Student: The target is the WbqC-like family protein from Piscirickettsia salmonis.

Target sequence: MSKIAIMQPYLFPYLGYFQLINLVDIFVFYDDVKYTKSHWYNRNYISENGERSLFTFPVLRNSTSDLIKDIFYSDKLTFYKNKLKKRLKFNYKNNLNIVYDLIDYDINNFNLADYNINTIINISKSFNFTTLFFRSSELSLTAVGRYERIIEICRYFNCNHYANSIGGKNLYDKNKFYDYGLETEFIDCKIDHRFSIIHEIMVFNTSDLIKRVSCEYEIFK

Starting binder sequence: MTLAEEFPNAFALIDPDDDEAIDRLLRLVERHRARDGQPPLNEEERRELRAELIEAVREAKARLARR

Here is the predicted structure of the unmutated complex.
């Protein structure tokens, strides 16, 4: 049956994010919820000297009431993009040009959600995913509350099967979704270390990466 | 049920002039056909379906605009 996932627009997210995209028919970027500084919106890991190393694209000052769609990267974004590219050239050997093109996506307005969403879509295009993409901010939602907003989005798209990452399993009571006619499932990515998808693109050949995106996870109900 | 009938609000949000979005929609139809055991589309059938998907998107947008 028709499956939907709803997830915040993270920066070059890890493999499991793309496993979730590939699993569903409809993927909605949840950009009209509050921004939280300690999440993956503007930072992720690459491998340097065999260890996880953080990269960060700084964001402009914001308040706890600001929505993700209203967050902007620093006007020095080009400097941070170039710094990342130098680190990648030093630490990786393959597919640098592909990853450079992804990083160099130009948004002119420095909007964080626009940059993150468009780069996720571009990566998904390179995987030949069939998934349809939308933003929650374009839906004119009226519901308030964690469950009610998810339910309204699912109903908007006529989807009765809600998929999420395993980290979401403890955030929601699945019985509450069931009462509204929604079945749930949770995907758990089978990897030792969480790196940005750009690590995966540079480390694995195309056939291995497709296999990892399509197969290397478990589903929990 | 057609994909346009299954996801009318999704169709209403797609830009009919965005070739990549329309191509993704076409691939979604092909995935559903394969899941249902139907034969793959030939080139002419794909071209015809693509045109039909563009029209379905435009019709869905027109319906939304009337509400």
């Amino acid at each position: 049956m028709s499956k939907i996932a709803i997830m915040q627009p993270y920066l070059f997210p890890y493999l499991g994010y793309f496993q979730l995209i590939n699993l569903v028919d409809i993927f909605v970027f949840y950009d009209d919820v509050k921004y939280t500084k300690s999440h993956w919106y503007n930072r992720n890991y690459i491998s340097e000297n065999g260890e996880r190393s953080l990269f960060t694209f700084p964001v402009l000052r914001n308040s706890t009431s600001d929505l993700i769609k209203d967050i902007f990267y620093s006007d020095k974004l080009t400097f941070y993009k170039n710094k990342l590219k130098k680190r990648l050239k030093f630490n990786y050997k393959n597919n640098l040009n592909i990853v450079y093109d992804l990083i160099d996506y130009d948004i002119n307005n420095f909007n964080l959600a626009d940059y993150n969403i468009n780069t996720i879509i571009n990566i998904s295009k390179s995987f030949n995913f069939t998934t349809l993409f939308f933003r929650s901010s374009e839906l004119s939602l009226t519901a308030v509350g964690r469950y009610e907003r998810i339910i309204e989005i699912c109903r908007y798209f006529n989807c009765n099967h809600y998929a999420n990452s395993i980290g979401g399993k403890n955030l929601y009571d699945k019985n509450k979704f069931y009462d509204y006619g929604l079945e749930t499932e949770f995907i758990d990515c089978k990897i030792d270390h969480r790196f940005s998808i750009i690590h995966e693109i540079m480390v694995f050949n195309t056939s291995d990466l497709i296999k990892r995106v399509s197969c290397e996870y478990e589903i929990f109900k | 049920m057609t994909l346009a009938e299954e996801f009318p609000n999704a169709f209403a949000l797609i830009d009919p002039d965005d070739d990549e979005a329309i191509d993704r929609l076409l691939r979604l139809v092909e995935r559903h056909r394969a899941r249902d055991g139907q034969p793959p589309l030939n080139e002419e059938e794909r071209r015809e379906l693509r045109a039909e998907l563009i029209e379905a998107v435009r019709e869905a947008k027109a319906r939304l605009a009337r509400r």

Tutor: Every structure and every effect on binding here is a computational prediction, not a measurement.

Student: What does the replacement N9L do to the binder?

Tutor: Predicted affinity is far lower. N9, in the first helix, rests against the target's Y156 and hydrogen-bonds to its backbone. A leucine side chain cannot make that bond, which may be why no reliable binding arrangement emerges. The starting design remains the baseline.

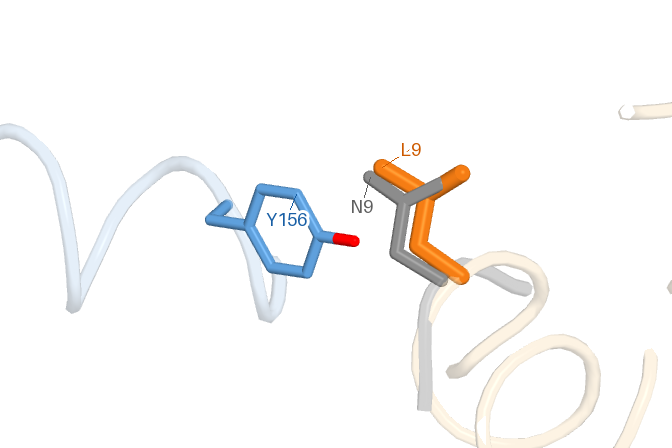
N9L beside target Y156, with the old side chain gray, the new one orange and target residues blue. Each close-up shows one of several predicted models, with close polar atoms joined by dashes; the discussion ignores those that don't recur across predictions.

Student: And A21E, in the second helix?

Tutor: It gives higher predicted affinity and joins the baseline. Neither alanine nor glutamate touches the target consistently, so the contacts leave this gain unexplained.

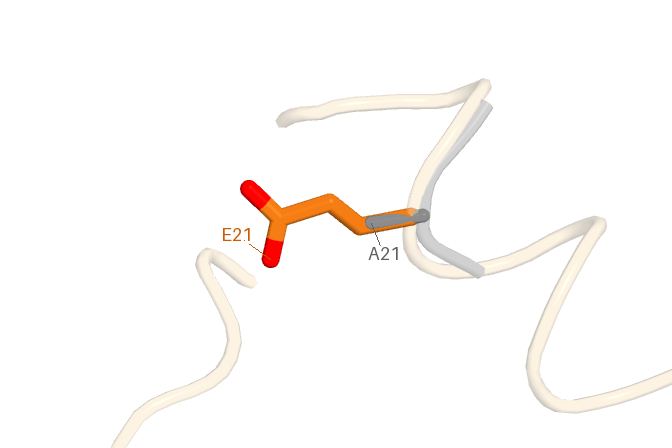
A21E, with no target residue near enough to draw.

Student: How does H32F fare?

Tutor: Much lower predicted affinity, so H32 stays. This second-helix histidine hydrogen-bonds to the target's D25, whereas phenylalanine only leans against it, and binder F7 loses its own contact with D25. Depriving that carboxylate of a polar partner may be costly in this setting.

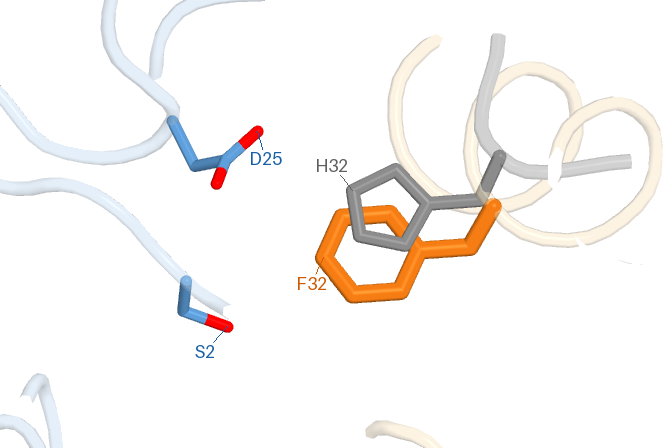
H32F with target S2 and D25.

Student: What about L28W, a helical turn earlier?

Tutor: Predicted affinity is higher, and W28 is carried forward. Leucine lies against target T130 and L132. Tryptophan keeps L132 and adds a hydrogen bond to the backbone of D25, plausibly useful work for its ring NH. Elsewhere, binder R35 gains a salt bridge to D25 and R24 reaches L132, while E6 loses its bond to target S2 and F7 leaves D25 and I26. The gain may reflect this whole rearrangement.

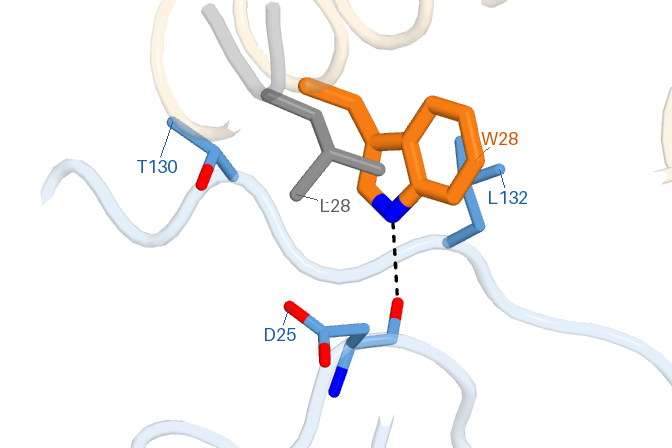
L28W with target D25, T130 and L132.

Student: What happens with R27D next door?

Tutor: That design has lower predicted affinity. Both side chains touch target T130, so no lost contact accounts for it. The charge reversal could be responsible, or aspartate's poor fit in helices.

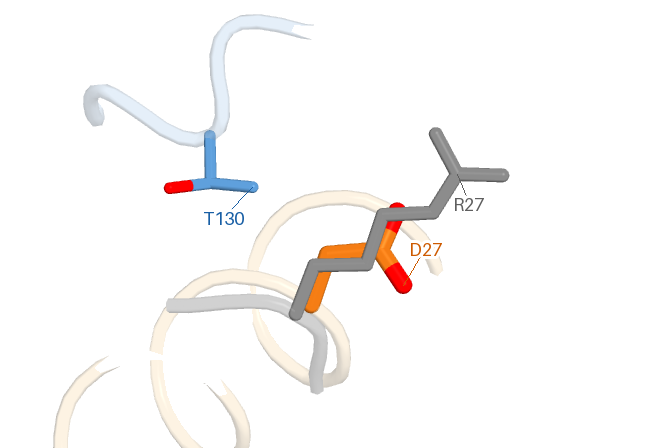
R27D beside target T130.

Student: And R24M, also in the second helix?

Tutor: Predicted affinity is about the same, and the baseline keeps R24. Arginine lies along target L132 and F133, while methionine lies against K125 and T130. Binder R27 gains a hydrogen bond to the F129 backbone, and L13 and R31 reach target E138 and T130. One set of contacts seems to substitute for another.

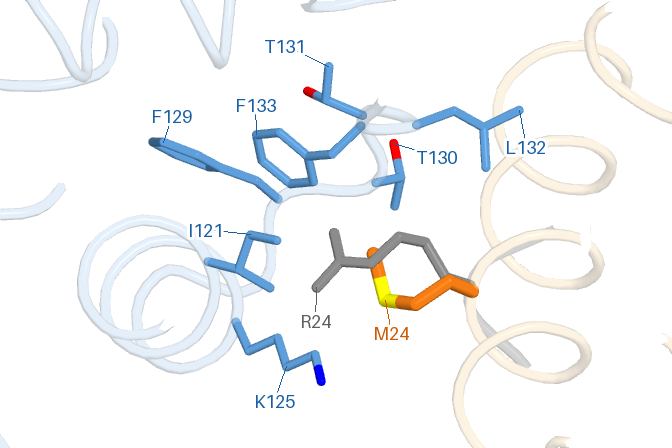
R24M among target residues including K125, T130, L132 and F133.

Student: What does R35T do?

Tutor: It leaves predicted affinity lower. R35 reaches from the second helix to form a salt bridge with target D25, while short, neutral threonine finds no lasting partner. Binder L13 and R31 add contacts with E138 and T130, but these apparently cannot repay the lost charge pair.

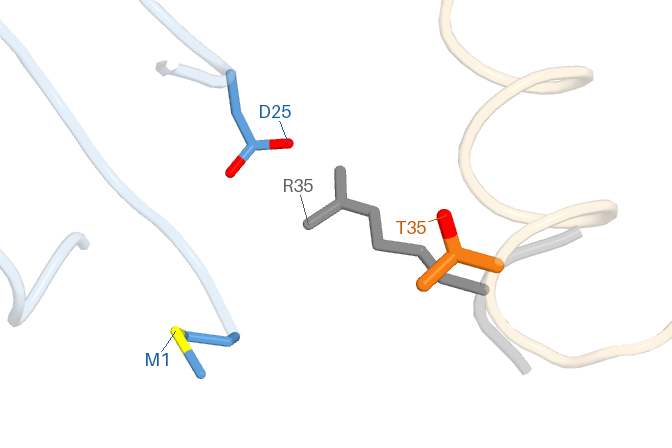
R35T with target M1 and D25.

Student: Suppose N9D and E20Q come together?

Tutor: Predicted affinity is far lower, with no dependable placement of the binder. Aspartate lacks the amide hydrogens that N9 can offer the target's Y156 backbone. Glutamine lacks the charge that E20, in the second helix, uses in its salt bridge with target K125. Either loss could matter, and the pair cannot separate them.

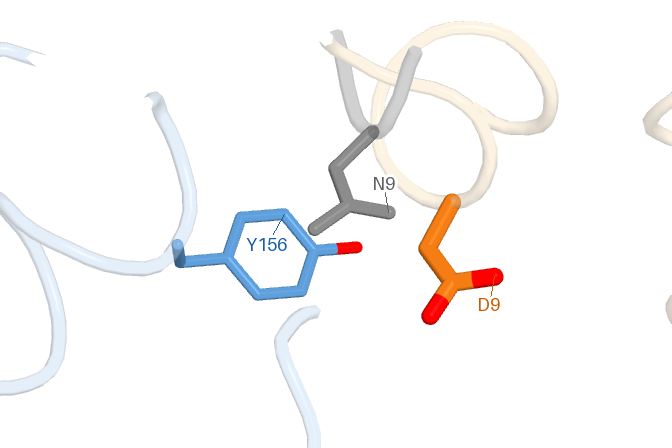
N9D beside target Y156.

Student: How about I14Y, in the loop after the first helix?

Tutor: Here predicted affinity is much lower. I14 only grazes target F134, and with tyrosine the complex has no trustworthy structure. The larger ring might crowd the interface or disturb the loop, though that slight original contact offers little evidence.

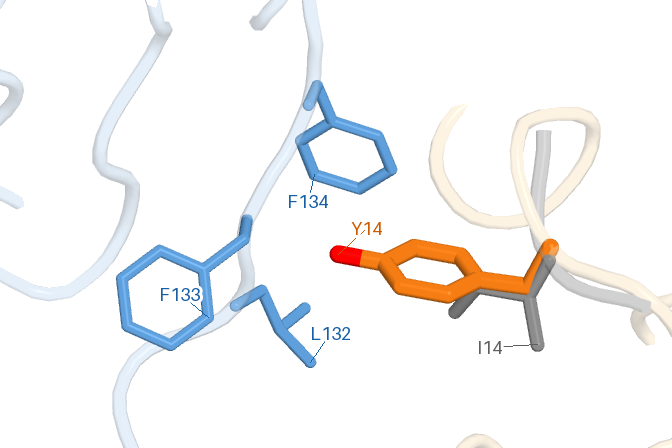
I14Y laid onto the earlier design's pose, near target L132, F133 and F134.

Student: Back at position 27, what does R27A give?

Tutor: Essentially unchanged predicted affinity, so the baseline stands. Alanine still touches target T130. Arginine's length and positive charge therefore look dispensable, suggesting that aspartate's problem lies in what it introduces.

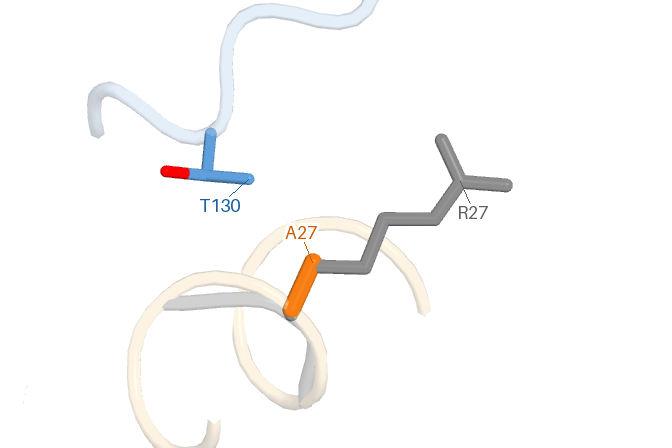
R27A beside target T130.

Student: And R27E?

Tutor: Predicted affinity comes out lower. Glutamate also keeps the T130 contact, and binder R31 gains one there, but binder R24 now sits near the similarly charged target K125. Since glutamate suits helices and alanine is tolerated, negative charge is the likeliest liability shared by both acidic replacements.

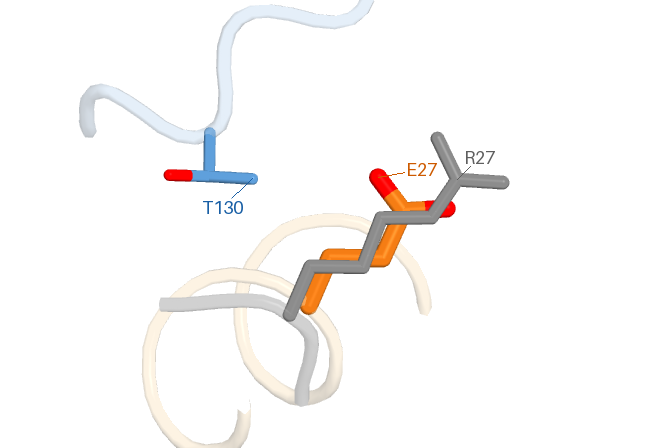
R27E beside target T130.

Student: What about L64Q, in the third helix?

Tutor: There is no clear change in predicted affinity, and it is not kept. Leucine has no persistent target contact, and glutamine merely brushes Y156. Although binder L13 picks up target E138, position 64 seems peripheral.

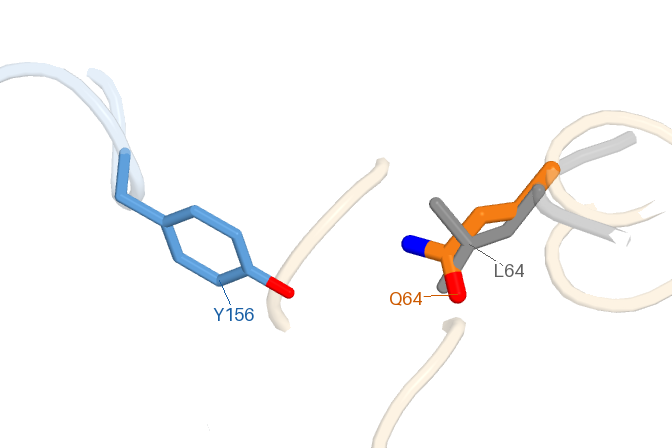
L64Q near target Y156.

Student: How does R24F compare with the baseline?

Tutor: Its predicted affinity is lower. Phenylalanine keeps arginine's contact with target F133 but exchanges L132 for K125. Methionine also gives up L132, without a penalty, so the rigid ring may simply fit less well than a flexible chain.

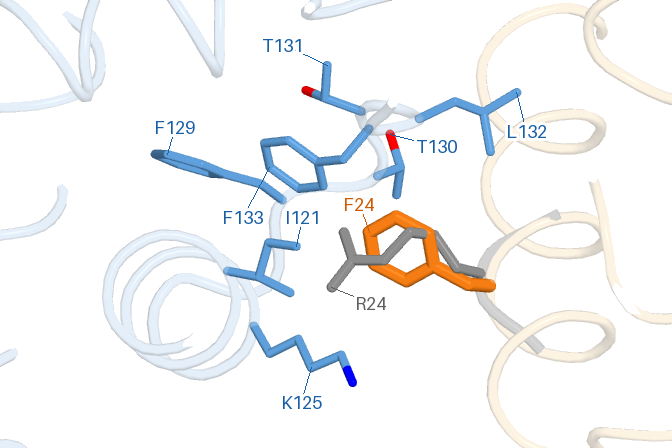
R24F among target residues including K125, L132 and F133.

Student: And R24Q together with H32F?

Tutor: Predicted affinity is higher, and both enter the baseline. Q24 leaves target L132 and F133 to hydrogen-bond with the backbone of F129 and T131 and rest on T130. An amide, able to donate and accept, suits such exposed backbone. F32 lies against target D25, while binder W28 gains I26 and R31 gains T130.

Student: How does that square with H32F alone?

Tutor: The surroundings differ. With W28 present, H32 is already just touching D25, and R35 supplies a salt bridge, so phenylalanine may have less to disrupt. Still, neither replacement appears alone on this background, so the credit belongs to the pair.

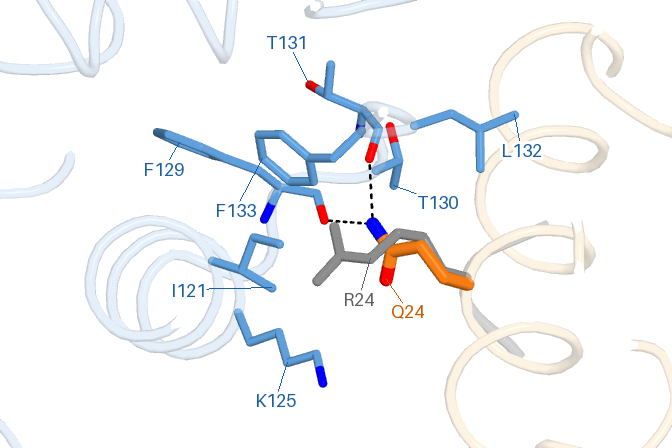
R24Q among target residues including F129, T130 and T131.

Student: What comes of N9S with L13A, both in the first helix?

Tutor: Far lower predicted affinity. Serine preserves both the backbone bond and the packing at target Y156. L13, however, spans target F134, E138, Y156 and F157, and alanine reaches only F134. Binder Q24 and W28 also lose packing on T130 and T131, respectively. Reduced cover of the aromatic patch is a plausible cause, though serine may contribute.

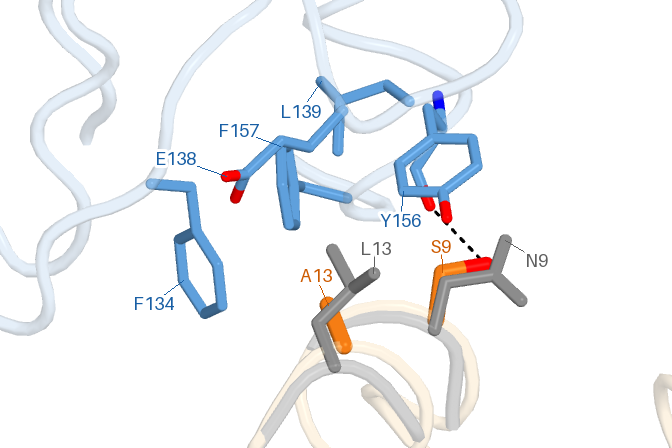
L13A and N9S with target F134, E138, L139, Y156 and F157.

Student: And F7Y with W28Y?

Tutor: This pair has lower predicted affinity. In the loop before the first helix, position 7 moves from target S2 to M1 and N158. Both tyrosines hydrogen-bond to the M1 backbone. Y28 still bonds to D25 and touches L132, but loses I26 and T131. Meanwhile, binder R31 loses its salt bridge to D25 and its bonds to the backbone of target N22 and V24. The new bonds may not make up for that network, and neither replacement can be singled out.

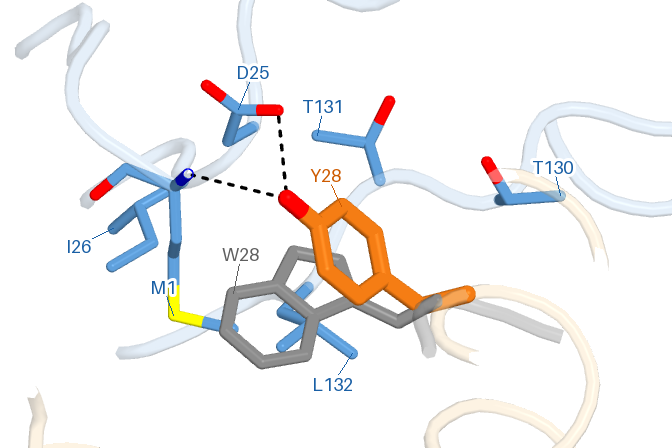
W28Y with target residues including M1, D25, I26 and L132.

Student: What about F7M with R35Q?

Tutor: Predicted affinity is much lower. M7 touches target I26 instead of S2, and Q35 gives up the D25 salt bridge without finding another partner. Binder W28 still bonds to D25, but loses its hold on that residue's backbone and on I26, while R27 leaves T130. Binder I14 and L25 gain contacts with F134 and L132. The missing salt bridge echoes R35T, but methionine's share is unknown.

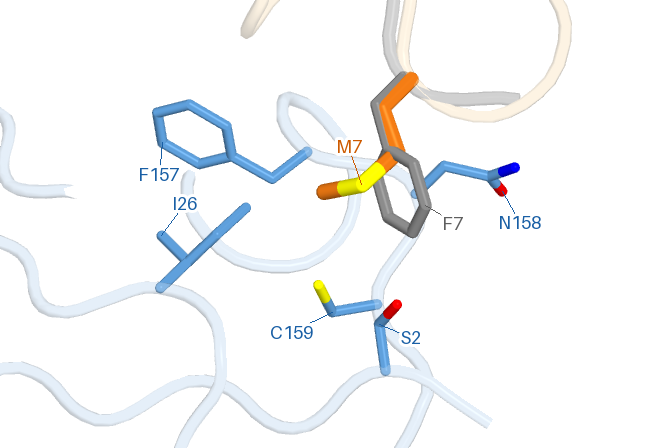
F7M with target residues including S2, I26 and N158.

Student: Which design is best overall?

Tutor: The one carrying A21E, R24Q, L28W and H32F. Its predicted affinity is far higher than the starting design's, and its interface is modelled with confidence.

Final binder sequence: MTLAEEFPNAFALIDPDDDEEIDQLLRWVERFRARDGQPPLNEEERRELRAELIEAVREAKARLARR

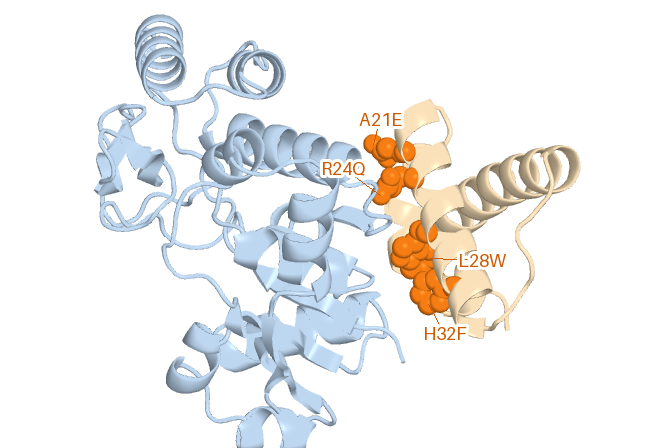
The final complex, with the target pale blue, the binder pale orange and side chains differing from the start as orange spheres.

Student: So what does this target want from a binder?

Tutor: The predictions favor hydrophobic cover for its aromatic patch, with binder A10 and L13 against F134 and F157. Beside them, a small hydrogen-bond donor such as N9 suits the backbone of target Y156.

Along the second helix, they favor tryptophan at 28, against target I26, T131 and L132 and bonded to the D25 backbone. Arginines at 31 and 35 answer D25's negative charge, with R31 also bonding to target N22, V24 and T130. Q24, which meets the F129 and T131 backbone, is favored together with F32. Binder E20 pairs with target K125, though its separate value is untested, and E21 helps without an evident contact.

The predictions argue against leucine at 9, tyrosine at 14, phenylalanine at 24, acids at 27 and losing the arginine at 35. They also suggest caution about shrinking L13, or replacing H32 while it is hydrogen-bonded to the target's D25.